# Mutating a minibinder against a PIN domain-containing protein

The target is a PIN domain-containing protein from the Terrabacteria group.

Target sequence: MNEMDVRLKEVCVDACLVVKLVINEPDSALADALFAWWQEQGVQLIAPVFCPVEIDSVIRRRTVITTPEERLTPEQAEIAFEAVQAIPLKTISVPGQRRRGWELAKELKLPVVYDSHYLALAELRNCDFWTSDARLYNNVKGRLPYVHLLSEFASELMR

Starting binder: MELIFKISKEDLSISWGYLKKQIEKKLDDEKKEKLKKSNFDEFEEIVKEHGIFVSPRFLEFLKELMQFNGNNFGKVVEYIEKQ

Every structure and outcome here comes from computation; none has been measured.

## Trial 1: K6R + F53A

K6R + F53A, placed in the starting design, shifts predicted binding sharply for the worse. The binder's Phe53, in a loop, lies across Asp32, Phe35, Ala36 and Gln39 of a target helix. Alanine reaches only Ala36, and nearby Gly51 loses its backbone hydrogen bond to Gln39. Arg6 keeps lysine's backbone bond to target Asn24, so the missing ring is the likelier cause.

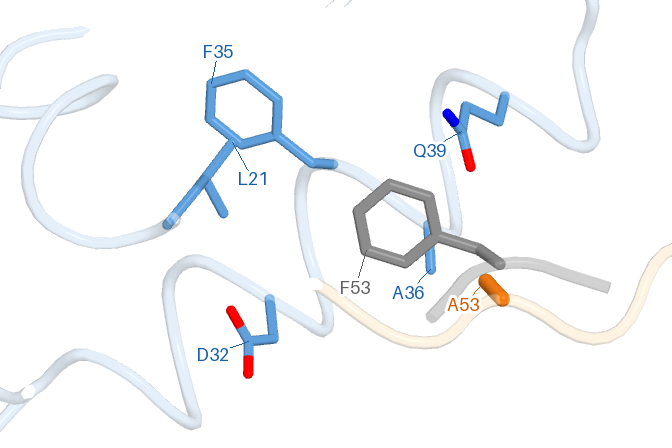
F53A beside target Leu21, Asp32, Phe35, Ala36 and Gln39, with the old side chain gray, the new one orange and target residues blue. The close-ups each come from a single predicted structure, whose polar contacts are dashed; the discussion ignores those that don't recur across predictions.

## Trial 2: F53L + S55V + R57Q

With F53L + S55V + R57Q, the complex is expected to form far less readily. In the starting binder, Ser55 hydrogen-bonds to target Asp32, while Arg57, in the fourth helix, forms a salt bridge with that carboxylate and hydrogen-bonds to Asn24. Valine lacks the hydroxyl, glutamine the charge and leucine the ring. The variant cannot be placed reliably on the target, so these losses remain inferences.

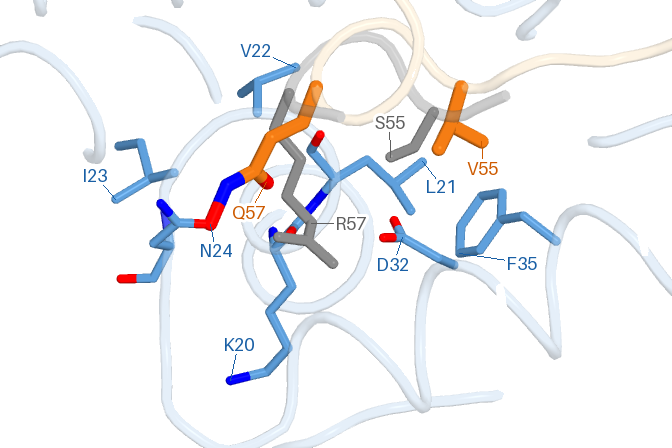
R57Q and S55V near target Lys20, Leu21, Asn24 and Asp32.

## Trial 3: D11T + R57F

The D11T + R57F variant's predicted affinity sinks far below that of the working design, still the starting sequence. Again no dependable binding mode emerges. The binder's Asp11, in its first helix, only grazes target Asn24 and Ala29, so I suspect position 57, where phenylalanine cannot replace arginine's side-chain polar bonds.

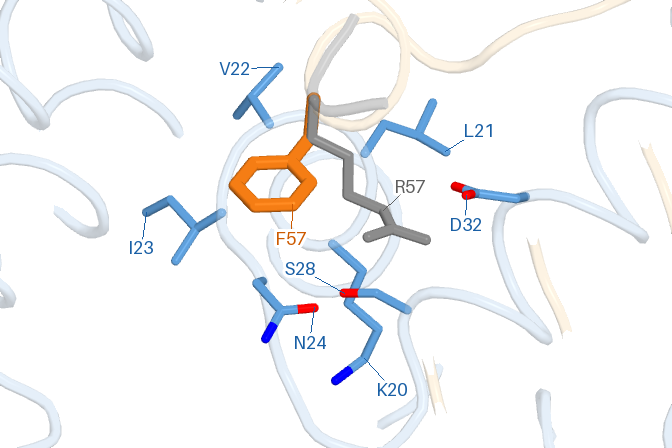
R57F among target Leu21, Val22, Asn24, Ser28 and Asp32.

## Trial 4: S15T + Y18V

In silico, S15T + Y18V should raise affinity. Both sit in the binder's first helix. Ser15 only brushes target Ala29 and Asp32, whereas threonine, with its extra methyl, rests against Asp32. Val18 meets Ala33 where tyrosine met Ala36. Compact, branched side chains may fit this alanine-rich face better, though their contributions cannot be separated. Both mutations enter the working design.

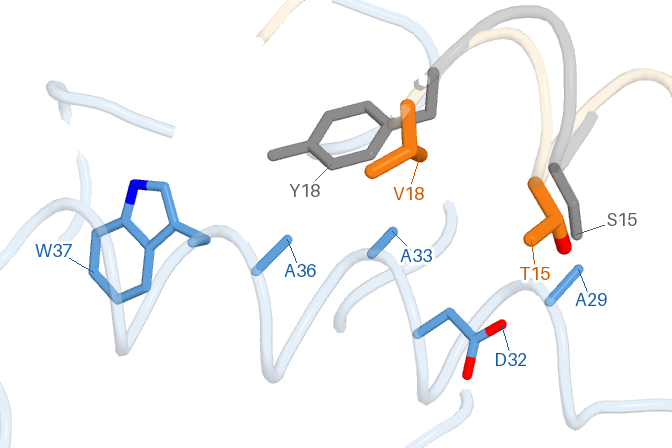
Y18V and S15T opposite target Ala29, Asp32, Ala33, Ala36 and Trp37.

## Trial 5: D28S + E60L + Q67A

The D28S + E60L + Q67A combination enhances predicted affinity. Binder positions 28, in a loop, and 67, in the fourth helix, make no lasting target contact before or after. Leu60 removes a charge beside the target's hydrophobic Ile79, yet touches it less than glutamate did. The contacts do not explain the gain. All three mutations are carried forward.

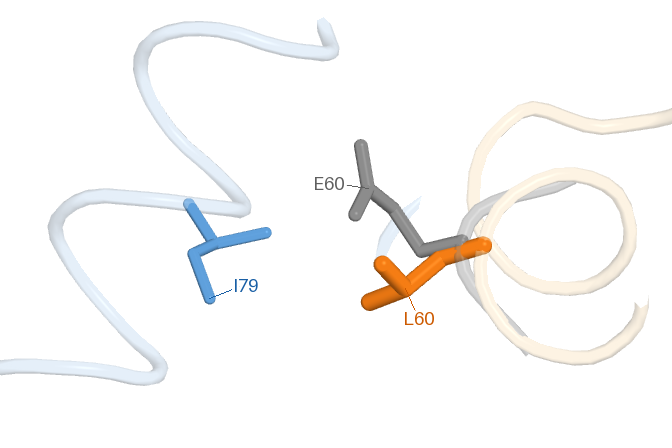
E60L next to target Ile79.

## Trial 6: I4K + R57A

I4K + R57A greatly weakens modelled binding. The binder's Ala57 keeps the backbone hydrogen bond to target Leu21 but loses the Asp32 salt bridge and the Asn24 bond. In the N-terminal loop, Lys4 gives up isoleucine's packing on target Ile79 and its backbone bond to Gln76, and neighboring Phe5 leaves both residues. Two patches suffer at once, so either mutation could be responsible.

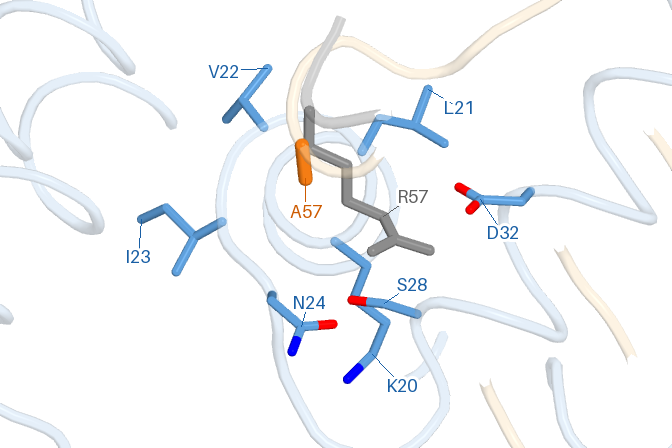
R57A with target Leu21, Val22, Ile23, Asn24 and Asp32.

## Trial 7: Q22I + S55V

Placed in the working design, Q22I + S55V shifts predicted binding very unfavorably. The binder's Val55 presses against target Asp32 without serine's hydrogen bond, and Phe53 slips off Leu21 and Asp32. Ile22, in the first helix, gains packing on target Glu40, and Thr15 now hydrogen-bonds to Asp32, but these do not compensate. A greasy group against a carboxylate is a plausible culprit.

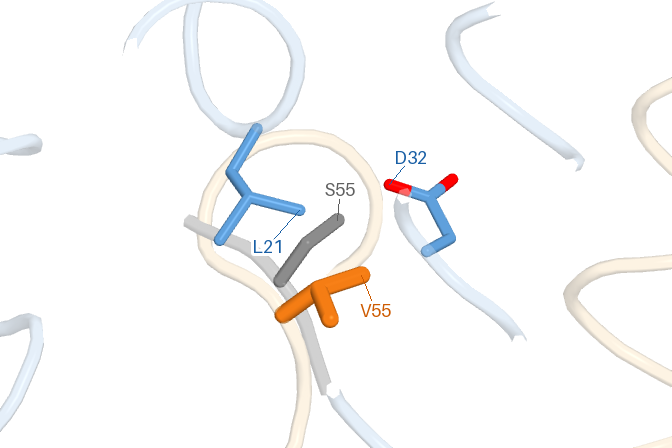
S55V beside target Leu21 and Asp32.

## Trial 8: K25Q + R57K + L60I

If the binder undergoes K25Q + R57K + L60I, the complex is expected to form less readily. Its Lys57 preserves the salt bridge to target Asp32 and adds a bond to the Lys20 backbone, but loses the Asn24 hydrogen bond and Ser28 contact. Gln25, in the first helix, forfeits lysine's salt bridge to target Glu40, while Ile60 skims Ile79 as leucine did. Retaining the charge at 57 may explain why this decline is milder than with the earlier replacements there.

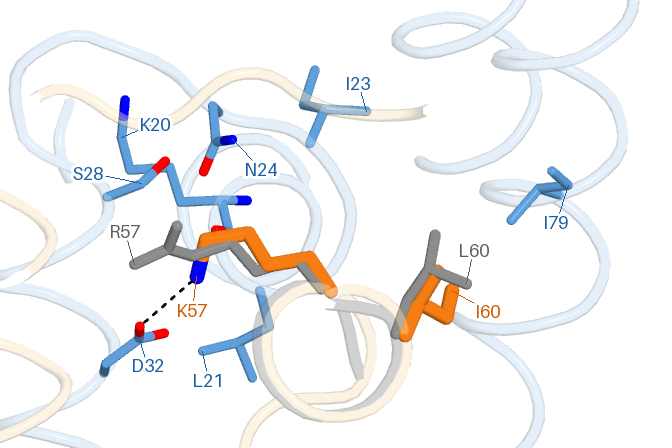
R57K and L60I with target Lys20, Asn24, Ser28, Asp32 and Ile79.

## Trial 9: F5L + F53L

The F5L + F53L variant's computed affinity falls far below the working design's. The binder's Phe5 spans target Ile23, Gln76 and Ile79, whereas leucine merely brushes Asn24, and Ile4 loses its hold too. Leu53 keeps Phe35 and Ala36 and gains a backbone bond to Gln39, but no longer covers Leu21 or Asp32. Hydrophobicity alone seems insufficient without the reach of a ring.

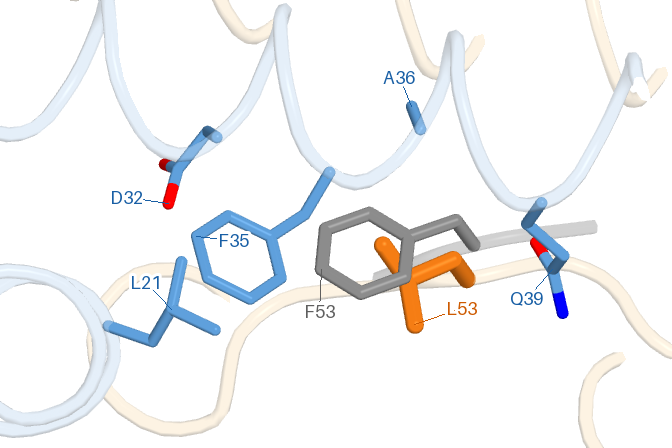
F53L against target Leu21, Asp32, Phe35, Ala36 and Gln39.

## Trial 10: E2K + I4L

In silico, E2K + I4L should not appreciably alter affinity. Binder position 2 has no persistent target contact with either charge. Leu4 still packs against target Ile79 although the backbone bond to Gln76 disappears, suggesting that the nonpolar contact matters more. Neither mutation is kept.

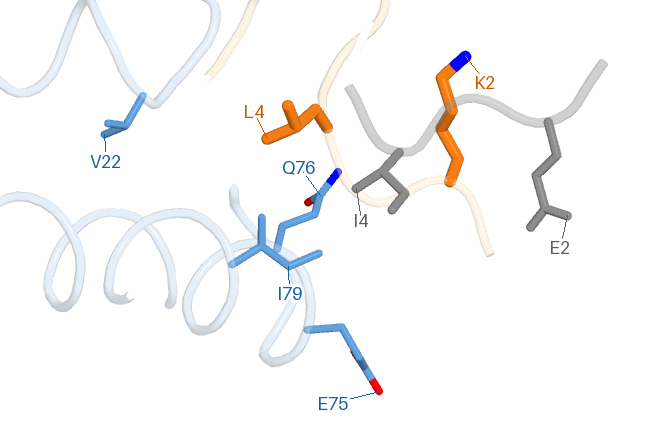
I4L and E2K with target Val22, Glu75, Gln76 and Ile79.

## Trial 11: K25L + F53W + P56K

K25L + F53W + P56K markedly reduces predicted affinity. The binder's Trp53 covers the same residues as phenylalanine and adds a hydrogen bond to target Gln39. However, Leu25 abandons Glu40, although Lys26 picks up a salt bridge there. Lys56 replaces a rigid proline in the fourth helix with a flexible, charged chain and loses target Leu21. Binder Thr15, Val18 and Ser55 also shed packing, so tryptophan itself cannot be judged.

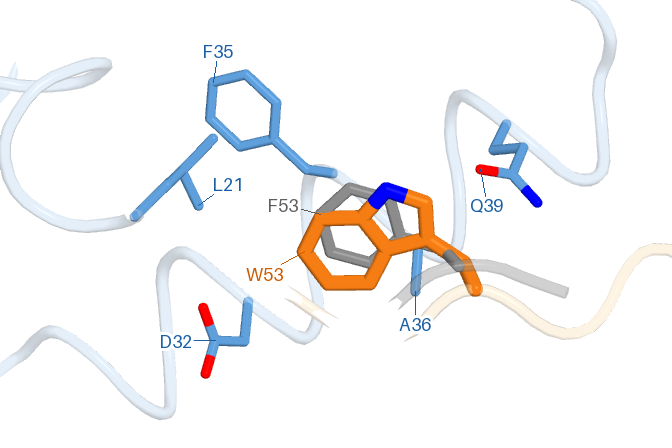
F53W over target Leu21, Asp32, Phe35, Ala36 and Gln39.

## Trial 12: I7Y + I14E

I7Y + I14E improves modelled binding. In the binder's N-terminal loop, Tyr7 lies against target Asn24, which isoleucine hardly reached, while Glu14 in the first helix largely lets go of Ala29. Binder Ile4 gains packing on Gln76 and Val18 on Asp32, while Phe5 leaves Ile79 and Thr15 leaves Asp32. A flat ring against the asparagine amide may supply the benefit, though it is not tested alone. Both mutations join the working design.

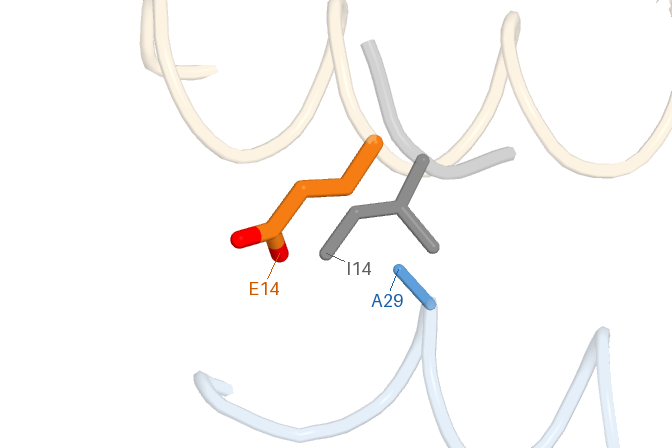
I14E beside target Ala29.

## Trial 13: V18T + R57Y

Introduced into the working design, V18T + R57Y shifts predicted binding steeply downward. The binder's Tyr57 keeps the backbone bond to target Leu21 but loses arginine's Asp32 salt bridge and its bonds to Asn24 and the Lys20 backbone. A hydroxyl seems a poor substitute for a guanidinium. The more polar Thr18 also loosens from target Asp32 and Ala33, and Ile4 loses its grip on Glu75 and Gln76.

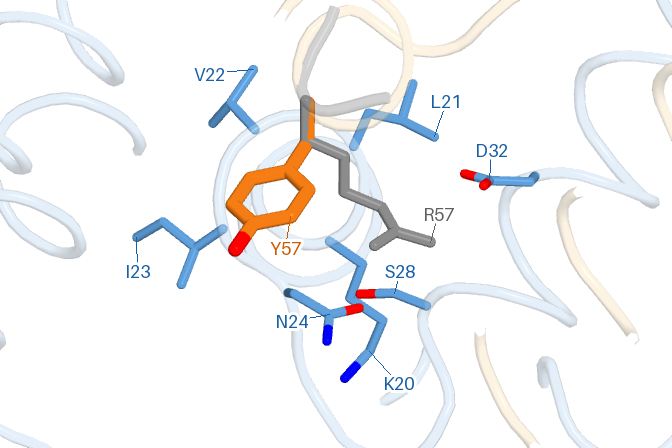
R57Y among target Lys20, Leu21, Asn24, Ser28 and Asp32.

## Trial 14: I4M + K21R

With I4M + K21R, the complex is expected to form about as readily. The binder's Met4 reproduces isoleucine's packing on target Glu75, Gln76 and Ile79 and the backbone bond to Gln76, consistent with a site that accepts various nonpolar shapes. Position 21, in the binder's first helix, stays clear of the target. The working design is unchanged.

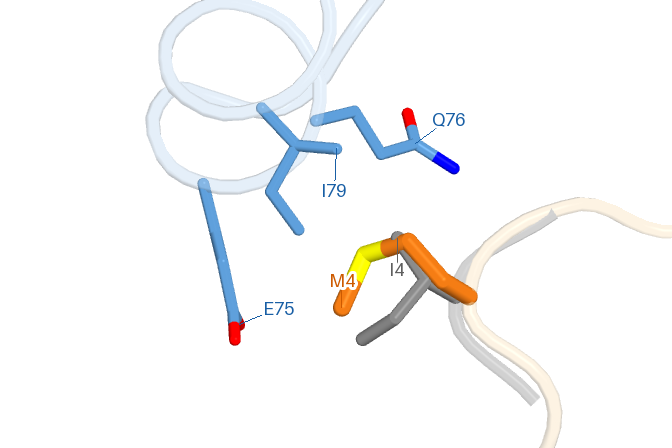
I4M against target Glu75, Gln76 and Ile79.

## Trial 15: I4Q + P56V + R57V

The I4Q + P56V + R57V variant's predicted affinity drops far below the working design's. The mutations remove the binder's arginine, replace the proline resting on target Leu21, Val22 and Ile87, and put a polar group at position 4. With no trustworthy placement on the target, the damage cannot be apportioned.

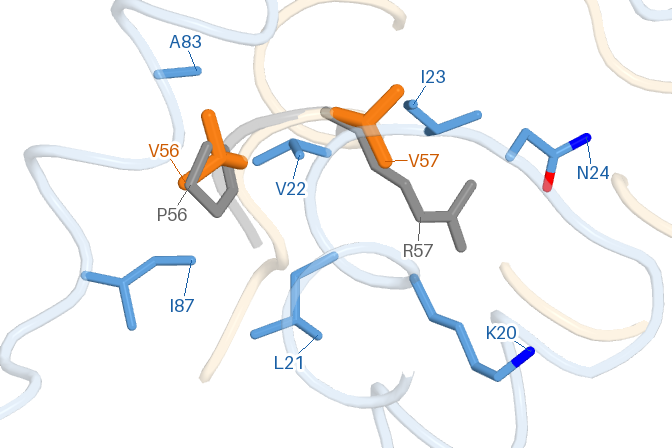
R57V and P56V near target Leu21, Val22, Asn24, Ala83 and Ile87.

## Trial 16: F5G + Y7E

In silico, F5G + Y7E should lower affinity. The binder's Gly5 has no side chain to set against target Ile23 and Gln76, and Glu7 only grazes Asn24. The loop appears to rearrange: binder Leu3, Ile4 and Asp11 make new contacts with Asn24, while Ile4 loses Glu75 and its Gln76 bond. These new contacts may partly offset the missing rings.

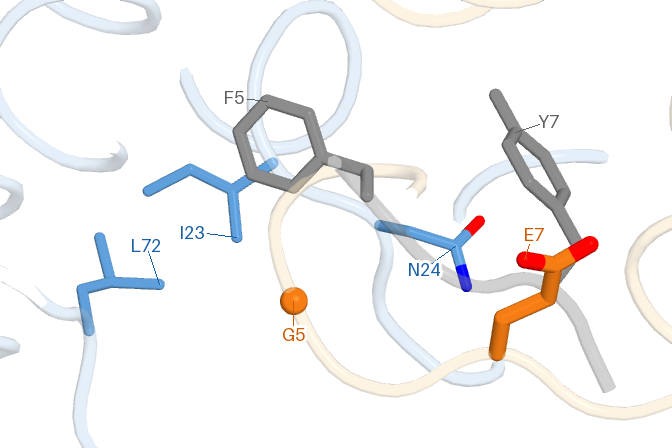
F5G and Y7E with target Ile23, Asn24 and Leu72, the old binder laid onto the new pose.

## The final design

The best design comes from trial 12 and carries I7Y + I14E + S15T + Y18V + D28S + E60L + Q67A. Its interface is modelled with confidence, and it is predicted to bind far better than the start.

Final binder: MELIFKYSKEDLSETWGVLKKQIEKKLSDEKKEKLKKSNFDEFEEIVKEHGIFVSPRFLLFLKELMAFNGNNFGKVVEYIEKQ

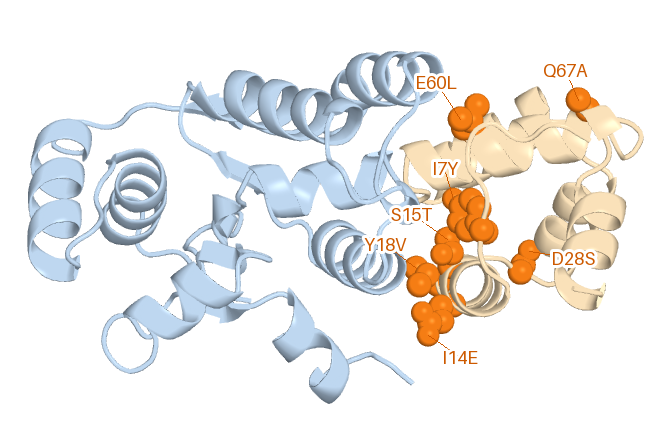
The final complex, with the target pale blue, the binder pale orange and side chains that differ from the start as orange spheres.

## What this target wants

Since mutations always come in groups, these preferences are inferences. The predictions favor a binder built around Arg57, which pairs with target Asp32 and bonds to the Lys20–Asn24 stretch. Beside it they favor Ser55 donating a hydrogen bond to Asp32, Pro56 against Leu21 and Val22, and a Phe53 ring reaching from Leu21 to Gln39.

In the binder's N-terminal loop, they favor isoleucine, leucine or methionine at 4 against target Ile79, with aromatic rings at 5 and 7 against Ile23 and Asn24. In its first helix, they favor a compact nonpolar Val18 facing target Ala33, and Lys25 opposite Glu40.

They argue against replacing the binder's Arg57, even with lysine, and against shrinking Phe53 or Phe5, putting valine at 55, giving up Pro56, or making position 4 polar.